# Mutants of a nanobody against a nickel-type superoxide dismutase maturation protease

The target is the nickel-type superoxide dismutase maturation protease of Actinomycetes.

Target sequence: MGATGDSAAPELRGPLVTVLVTGPSMVPTLRHGDSVLVRTGGRAVRPGDVVVAVFRSRPDLLVVKRAVRPQDGGWWLRGDNDLVADDSRAYGVADVRGRVLVRYWPRPGRMRRRRI

Starting nanobody: EVQLVESGGGLVQPGGSLRLSCAASGRTSRIYAMAWYRQAPGKGRELVAGINNIGITEYADSVKGRFTISRDNAKNTLYLQMNSLRPEDTAVYYCAALVRPLPVFSLSDEEGYDYWGQGTLVTVSS

Computed backbone of the complex, before any changes:
Amino acid sequence: MGATGDSAAPELRGPLVTVLVTGPSMVPTLRHGDSVLVRTGGRAVRPGDVVVAVFRSRPDLLVVKRAVRPQDGGWWLRGDNDLVADDSRAYGVADVRGRVLVRYWPRPGRMRRRRI
Amino acid sequence: EVQLVESGGGLVQPGGSLRLSCAASGRTSRIYAMAWYRQAPGKGRELVAGINNIGITEYADSVKGRFTISRDNAKNTLYLQMNSLRPEDTAVYYCAALVRPLPVFSLSDEEGYDYWGQGTLVTVSS
Repeated sequence: MGATGDSAAPELRGPLVTVLVTGPSMVPTLRHGDSVLVRTGGRAVRPGDVVVAVFRSRPDLLVVKRAVRPQDGGWWLRGDNDLVADDSRAYGVADVRGRVLVRYWPRPGRMRRRRI
Repeated sequence: EVQLVESGGGLVQPGGSLRLSCAASGRTSRIYAMAWYRQAPGKGRELVAGINNIGITEYADSVKGRFTISRDNAKNTLYLQMNSLRPEDTAVYYCAALVRPLPVFSLSDEEGYDYWGQGTLVTVSS
């Protein structure tokens, strides 16, 4: 998922923000057109969390991926869709901007944790 | 399109209470979020409280514990219960609604809301 085309990723303002998922990288966990609720503070990120982040190599894109492990003061991320490698395998380390709490539109559901 | 009409403003003494209402009409089935904003004389407009379509709320720090936002979906009406009012709460209070998904949205994102009411004046004065 990526932001629409500006020179820097949008800021996530406030403690709770909604984010619209685009692209296939988190299938089947999240699909294009899903809206998710994101917490920008609270507890630290853990392996297996679904996060909103910005790759250091692509500061213009806000993405939704799964946190795999801490690395270099940021996080190594993976998409849940095994057919797509538009994650840390291509872009390296990311800085997390928030944790996805729930998918609520159009299909409400919890974020399923995955073993990594 | 959605029309928003606020009511319930008035003059009240410090420590008093008011309940604001915002009646929504038109294509209300797609309301993703609603909020109360306020603008005091000579100041910018600021979030008071917001609520999204699954009931998540946000409040300005200055009103936490005193104000409560709620929504009656059957009546398409947003409410703001304001208790323990202070002179600094004096402002025009506006209702706002978001009717589309945005790529990134916070309840405090004033520019994200699609529709705005005309406002209702609240004056807190001895």

All structures and outcomes come from a model's assessment of the predicted interface, not from measurement.

## Asn52Thr/Leu102Ser/Asp109Asn

In the starting binder, Asn52 of CDR2 grazes target Leu37. In CDR3, Leu102 grazes target Leu20, and Asp109 has no consistent partner. By the model's reckoning, this mutant is a weaker binder than the starting design. It cannot be placed reliably on the target, and no single mutation can be blamed.

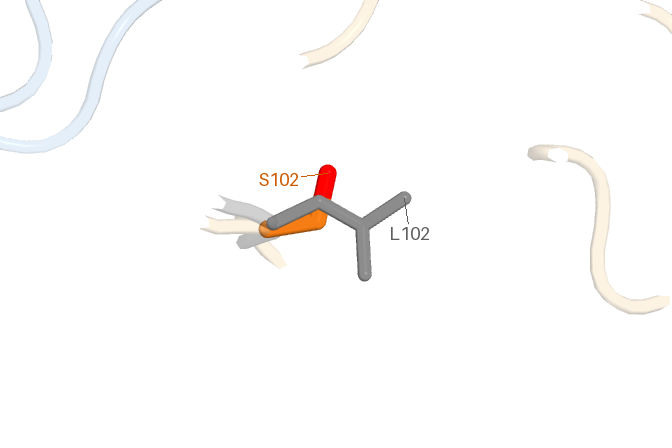
Close-up of Leu102Ser, with the old side chain gray and the new one orange; target residues, blue in other close-ups, are too distant to appear. Each close-up shows one of several predicted models, with close polar atoms joined by dashes; the text follows the consensus of the predictions, so the two can differ.

## Val104His/Phe105Ile/Ser108Glu

In CDR3, Val104 rests against target Pro10 and Leu12, Phe105 forms backbone hydrogen bonds with target Thr18, and Ser108 makes no lasting contact. Relative to the starting design, predicted binding deteriorates. No dependable binding mode emerges, although polar histidine may be a poor match for valine's nonpolar partners.

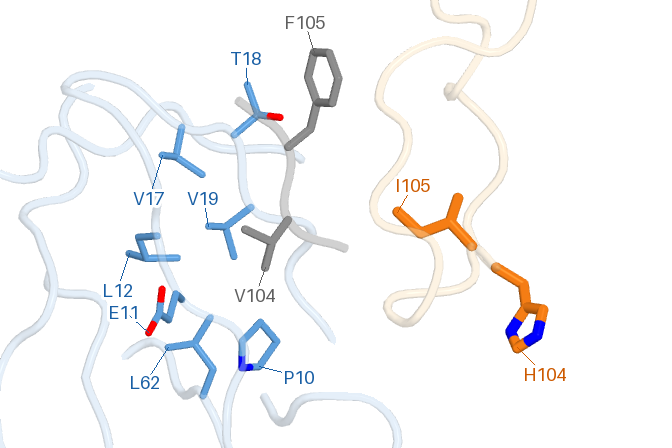
Val104His and Phe105Ile, overlaid on the earlier pose near target Pro10, Leu12 and Thr18.

## Ala33Val/Leu98Ser/Leu102Arg

Neither Ala33 of CDR1 nor Leu98 of CDR3 regularly meets the target, while binder Leu102 brushes target Leu20. Set against the starting design, the mutant is predicted to bind more weakly. Its placement is uncertain, so contacts cannot explain the decline.

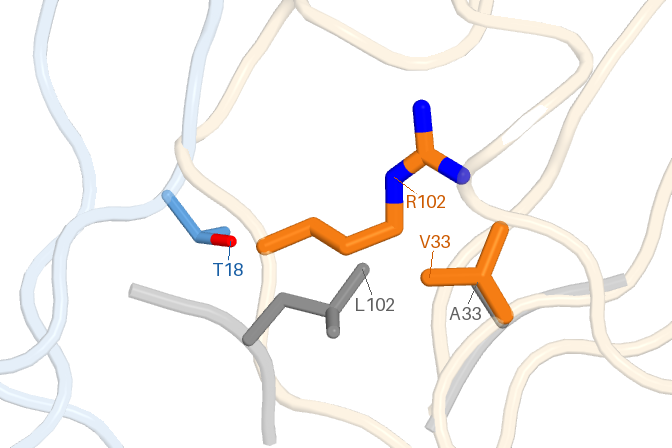
Leu102Arg and Ala33Val, overlaid on the earlier pose with target Thr18.

## Ala33Ile

Binder Ala33, which lacks a steady partner, becomes a larger, branched residue. Given Ala33Ile, the model expects diminished binding. The complex is poorly defined, and the extra bulk may not fit among this design's neighboring side chains.

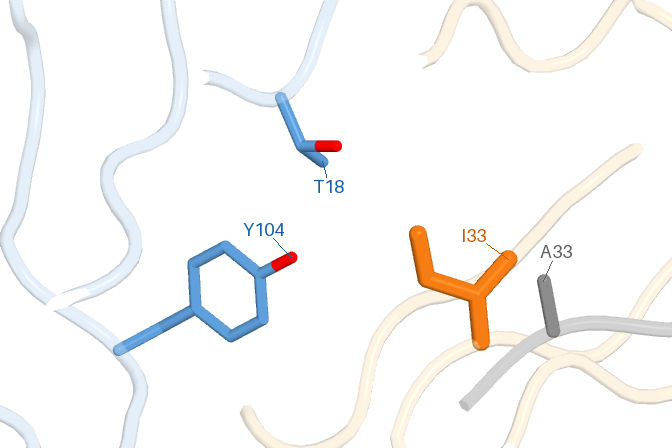
Ala33Ile with target Thr18 and Tyr104.

## Ser108Val

Ser108 of CDR3 has no persistent contact with the target. Predicted affinity for the Ser108Val mutant goes down. No reliable pose results; a branched, nonpolar residue possibly disturbs the loop's shape.

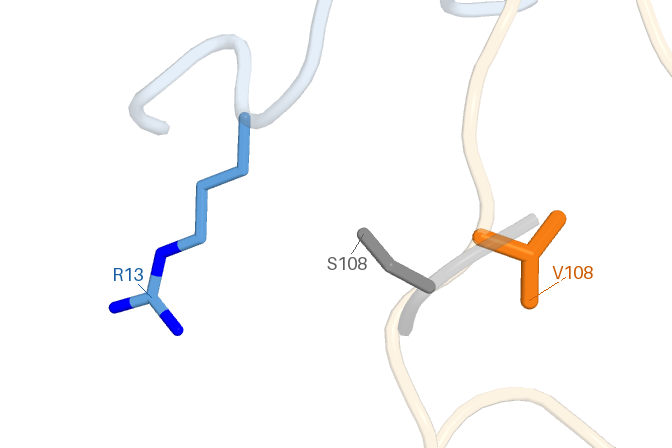
Ser108Val, overlaid on the earlier pose near target Arg13.

## Asn53Met/Pro103Trp/Ser106Met

Asn53 of CDR2 lightly touches target Tyr104 and Trp105. In CDR3, Pro103 pairs backbone to backbone with target Leu20, and Ser106 hydrogen-bonds to the backbone of target Arg13. After these mutations, the binder is expected to hold the target more loosely. The model settles on no clear arrangement. Losing proline's rigidity or serine's hydroxyl could contribute, but neither is tested alone.

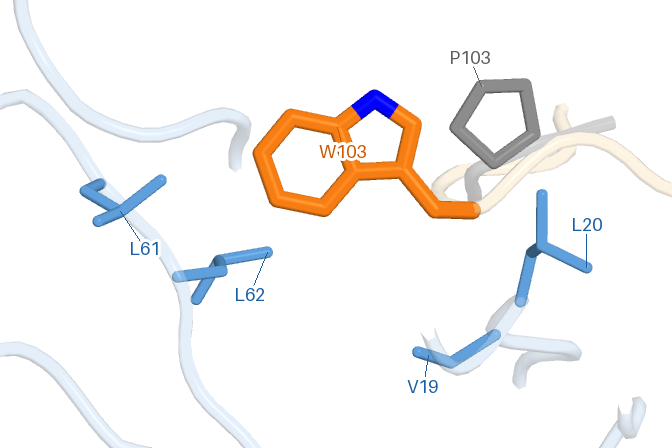
Pro103Trp with target Val19, Leu20, Leu61 and Leu62.

## Asn53Ser/Leu102Ile/Ser106Asp

Binder Asn53 skims target Tyr104 and Trp105, binder Leu102 skims target Leu20, and binder Ser106 bonds to the target's Arg13 backbone. The model rates this mutant a weaker binder than the starting design. Its pose is unresolved. Aspartate cannot normally donate a side-chain hydrogen bond as serine does, which may be part of the reason.

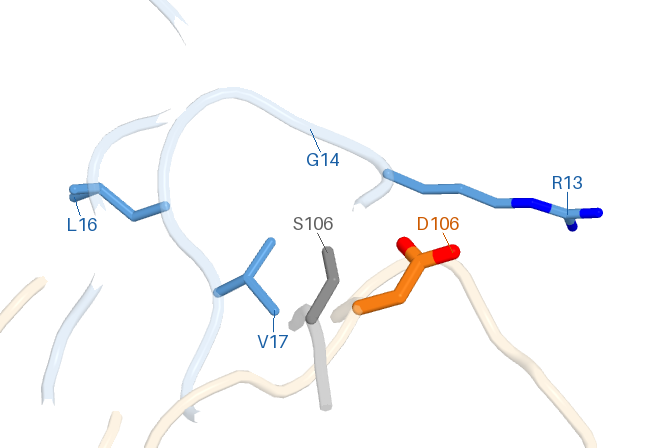
Ser106Asp, overlaid on the earlier pose near target Arg13, Gly14, Leu16 and Val17.

## Asn52Leu

The polar Asn52 of CDR2 only just reaches target Leu37. With Asn52Leu, predicted binding improves greatly over the starting design. Leucine packs against target Thr18 and Tyr104, suggesting that a hydrophobic side chain suits the methyl group and aromatic ring of these strand residues better than an amide does. This mutant becomes the working design.

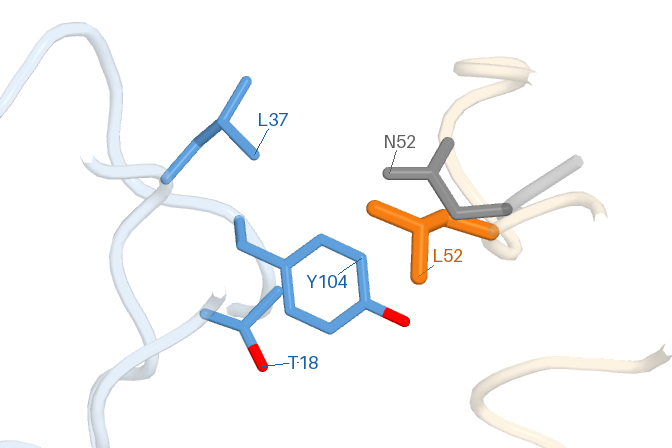
Asn52Leu with target Thr18, Leu37 and Tyr104.

## Ala33Ile

In the working design, binder Ala33 makes glancing contact with target Tyr104. The Ala33Ile mutant, set against that design, is a stronger predicted binder and is carried forward.

Ile33 itself only brushes target Thr18 and Tyr104, but CDR2 contacts shift. Binder Leu52 trades target Thr18 for Leu37, binder Asn53 exchanges packing against target Tyr104 for a hydrogen bond to its backbone, and binder Ile54 gains target Val102. Since the same mutation is unfavorable alongside Asn52, its benefit appears to depend on Leu52, perhaps through joint hydrophobic packing.

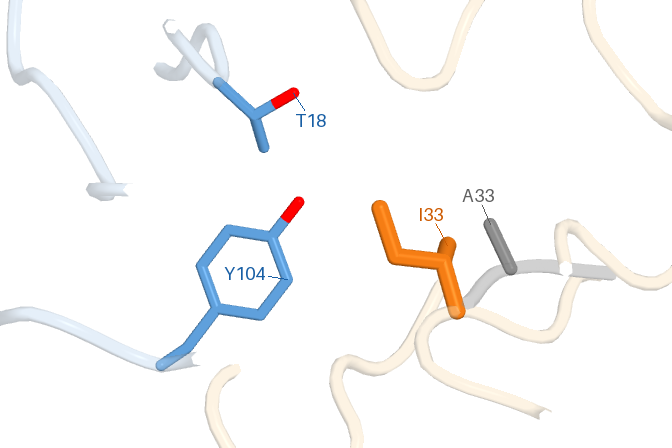
Ala33Ile beside target Thr18 and Tyr104.

## Tyr32Phe/Ile54Lys/Ile56Glu

Tyr32 of CDR1 lies against target Tyr104 and Trp105. In CDR2, Ile54 contacts target Val102, Tyr104 and Pro108, and Ile56 covers target Leu37. Given these mutations, the model expects sharply diminished binding.

Phe32 and Glu56 keep their partners, while Lys54 retains target Pro108 and forms a backbone hydrogen bond with target Tyr104. Binder Asn53 and Phe105 each lose a hydrogen bond. Two charges on a largely nonpolar surface are a plausible cause, though the mutations are not separated.

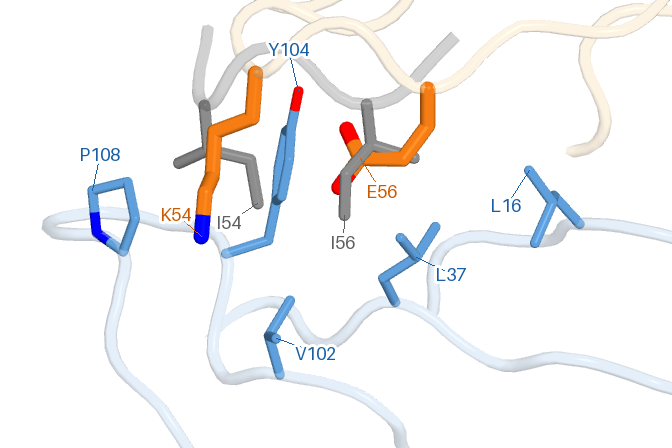
Ile54Lys and Ile56Glu with target Leu37, Val102, Tyr104 and Pro108.

## Ile54Leu/Glu58Arg/Leu102Ile

Binder Ile54 sits on target Val102, Tyr104 and Pro108, Glu58 of CDR2 leans on target Pro15, and binder Leu102 grazes target Val19 and Leu20. Predicted affinity for this mutant falls steeply.

The nanobody adopts a different pose. Leu54 meets target His32; Arg58 hydrogen-bonds to target Ser35 and the Gly33 backbone and touches target Trp105; Ile102 reaches target Thr22 and Leu61. These contacts apparently do not make up for the original arrangement.

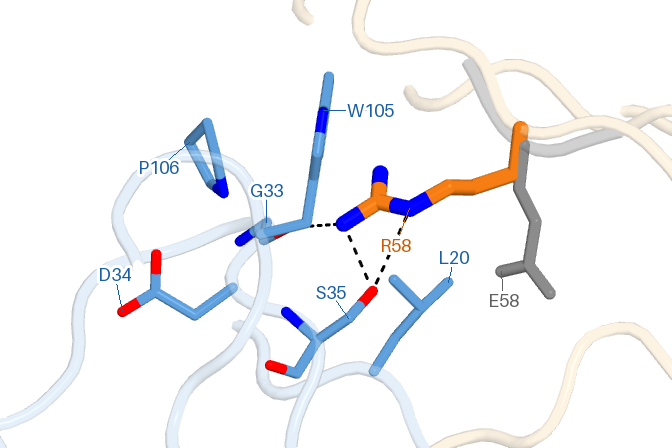
Glu58Arg, with the old binder overlaid on the new pose, near target Gly33, Ser35 and Trp105.

## Val104Glu

Binder Val104 nestles against Pro10 and Leu12 in a target loop. After Val104Glu, the modelled binder holds on far more loosely than the working design does. Glutamate keeps target Leu12 but loses Pro10, and its charge is probably costly on this nonpolar patch.

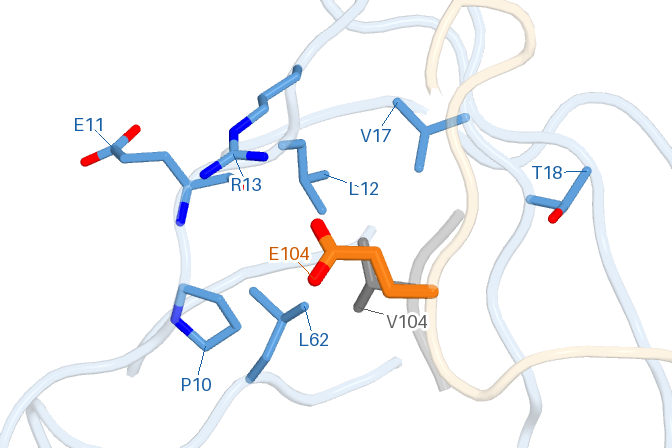
Val104Glu with target residues including Pro10, Glu11 and Leu12.

## Pro101Thr

Pro101 of CDR3 rests on target Leu20. By the model's reckoning, the Pro101Thr mutant binds about as well as the working design. Threonine makes only light contact with target Leu20, Ser35 and Trp105, so proline's packing seems dispensable. The mutation is not retained.

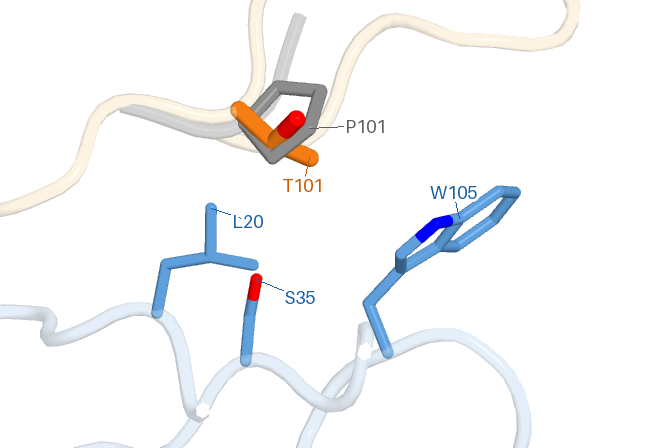
Pro101Thr with target Leu20, Ser35 and Trp105.

## Phe105Trp

Binder Phe105 engages target Thr18 through backbone hydrogen bonds. Relative to the working design, computed binding deteriorates severely. The new tryptophan keeps those bonds and adds packing against Thr18. Elsewhere, binder Pro101 switches from target Leu20 to target Trp105, binder Val104 loses target Leu12, and binder Asn53 loses its hydrogen bond. The larger ring may push its neighbors out of position.

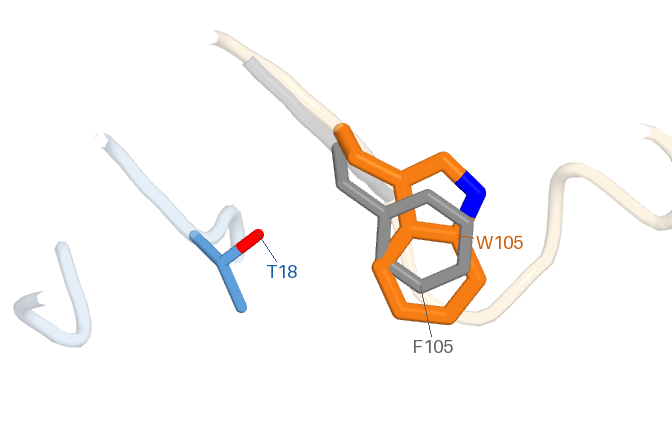
Phe105Trp with target Thr18.

## Tyr32Leu/Pro101Arg/Leu102Arg

Binder Tyr32 contacts target Tyr104 and Trp105, binder Pro101 lies on target Leu20, and binder Leu102 skims target Val19 and Leu20. Set against the working design, this mutant is a stronger predicted binder, and all three mutations are carried forward.

Leu32 keeps both aromatic partners, and Arg102 merely brushes target Leu20. Arg101 hydrogen-bonds to target Ser35 and the Gly33 backbone while packing against target Trp105. Binder Ser106 gains packing with target Arg13, although binder Asn53 loses its hydrogen bond and binder Ile54 loses target Val102. The reach and hydrogen-bond donors of Arg101 offer a likely explanation, but its effect is not isolated.

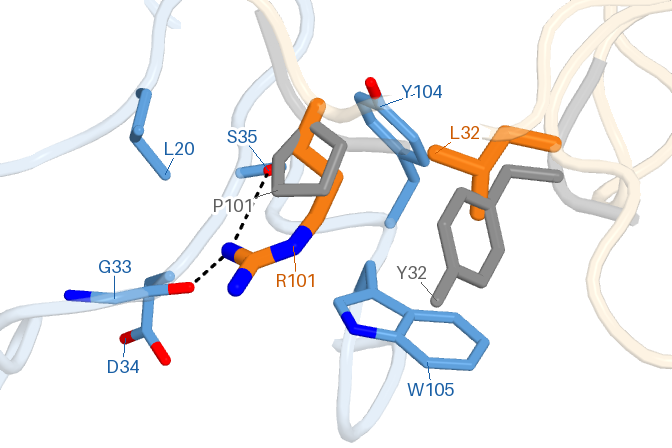
Pro101Arg and Tyr32Leu with target Leu20, Gly33, Ser35, Tyr104 and Trp105.

## Arg102Leu

Binder Arg102, in marginal contact with target Leu20, reverts to leucine. Given Arg102Leu, the model expects essentially unaltered binding. Leucine is equally peripheral, while binder Asp109 gains a salt bridge with target Arg13 and binder Leu32 loses target Tyr104. The preceding gain therefore probably comes from position 32, position 101 or both. The working design keeps Arg102.

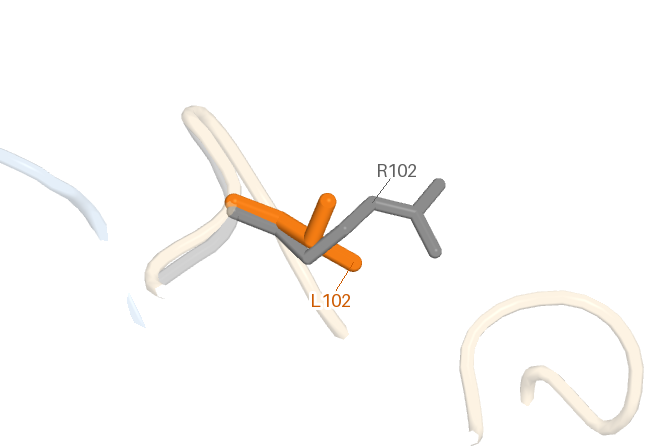
Arg102Leu, with no target residue near enough to be drawn.

## The final design and what the target favors

The best design overall carries Tyr32Leu/Ala33Ile/Asn52Leu/Pro101Arg/Leu102Arg. Its interface is modelled with confidence, and its predicted binding is far stronger than that of the start.

Final sequence: EVQLVESGGGLVQPGGSLRLSCAASGRTSRILIMAWYRQAPGKGRELVAGILNIGITEYADSVKGRFTISRDNAKNTLYLQMNSLRPEDTAVYYCAALVRRRPVFSLSDEEGYDYWGQGTLVTVSS

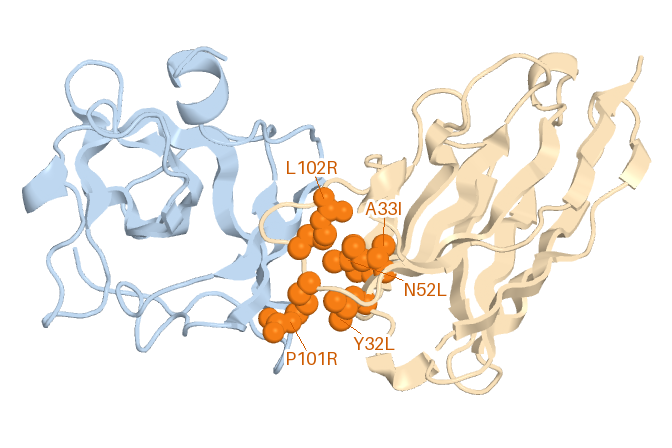
The final complex, with the target pale blue, the binder pale orange and side chains that differ from the start as orange spheres.

The predictions favor hydrophobic binder residues at positions 32, 52, 54 and 56, covering target Leu37, Tyr104, Trp105 and Pro108. Leu52 gives the clearest single gain, and Ile33 helps only in its company.

In CDR3, they favor backbone pairing of Pro103 and Phe105 with target Leu20 and Thr18, a nonpolar Val104 against target Pro10, and a Ser106 hydrogen bond to the target's Arg13 backbone. A long hydrogen-bond donor such as arginine at binder position 101 appears to suit target Gly33 and Ser35, whereas position 102 accepts either leucine or arginine.

The predictions disfavor glutamate at binder position 104, tryptophan at 105 and, at least in the starting design, valine at 108. Charges at 54 and 56 also look best avoided, although that evidence comes from a combined mutant.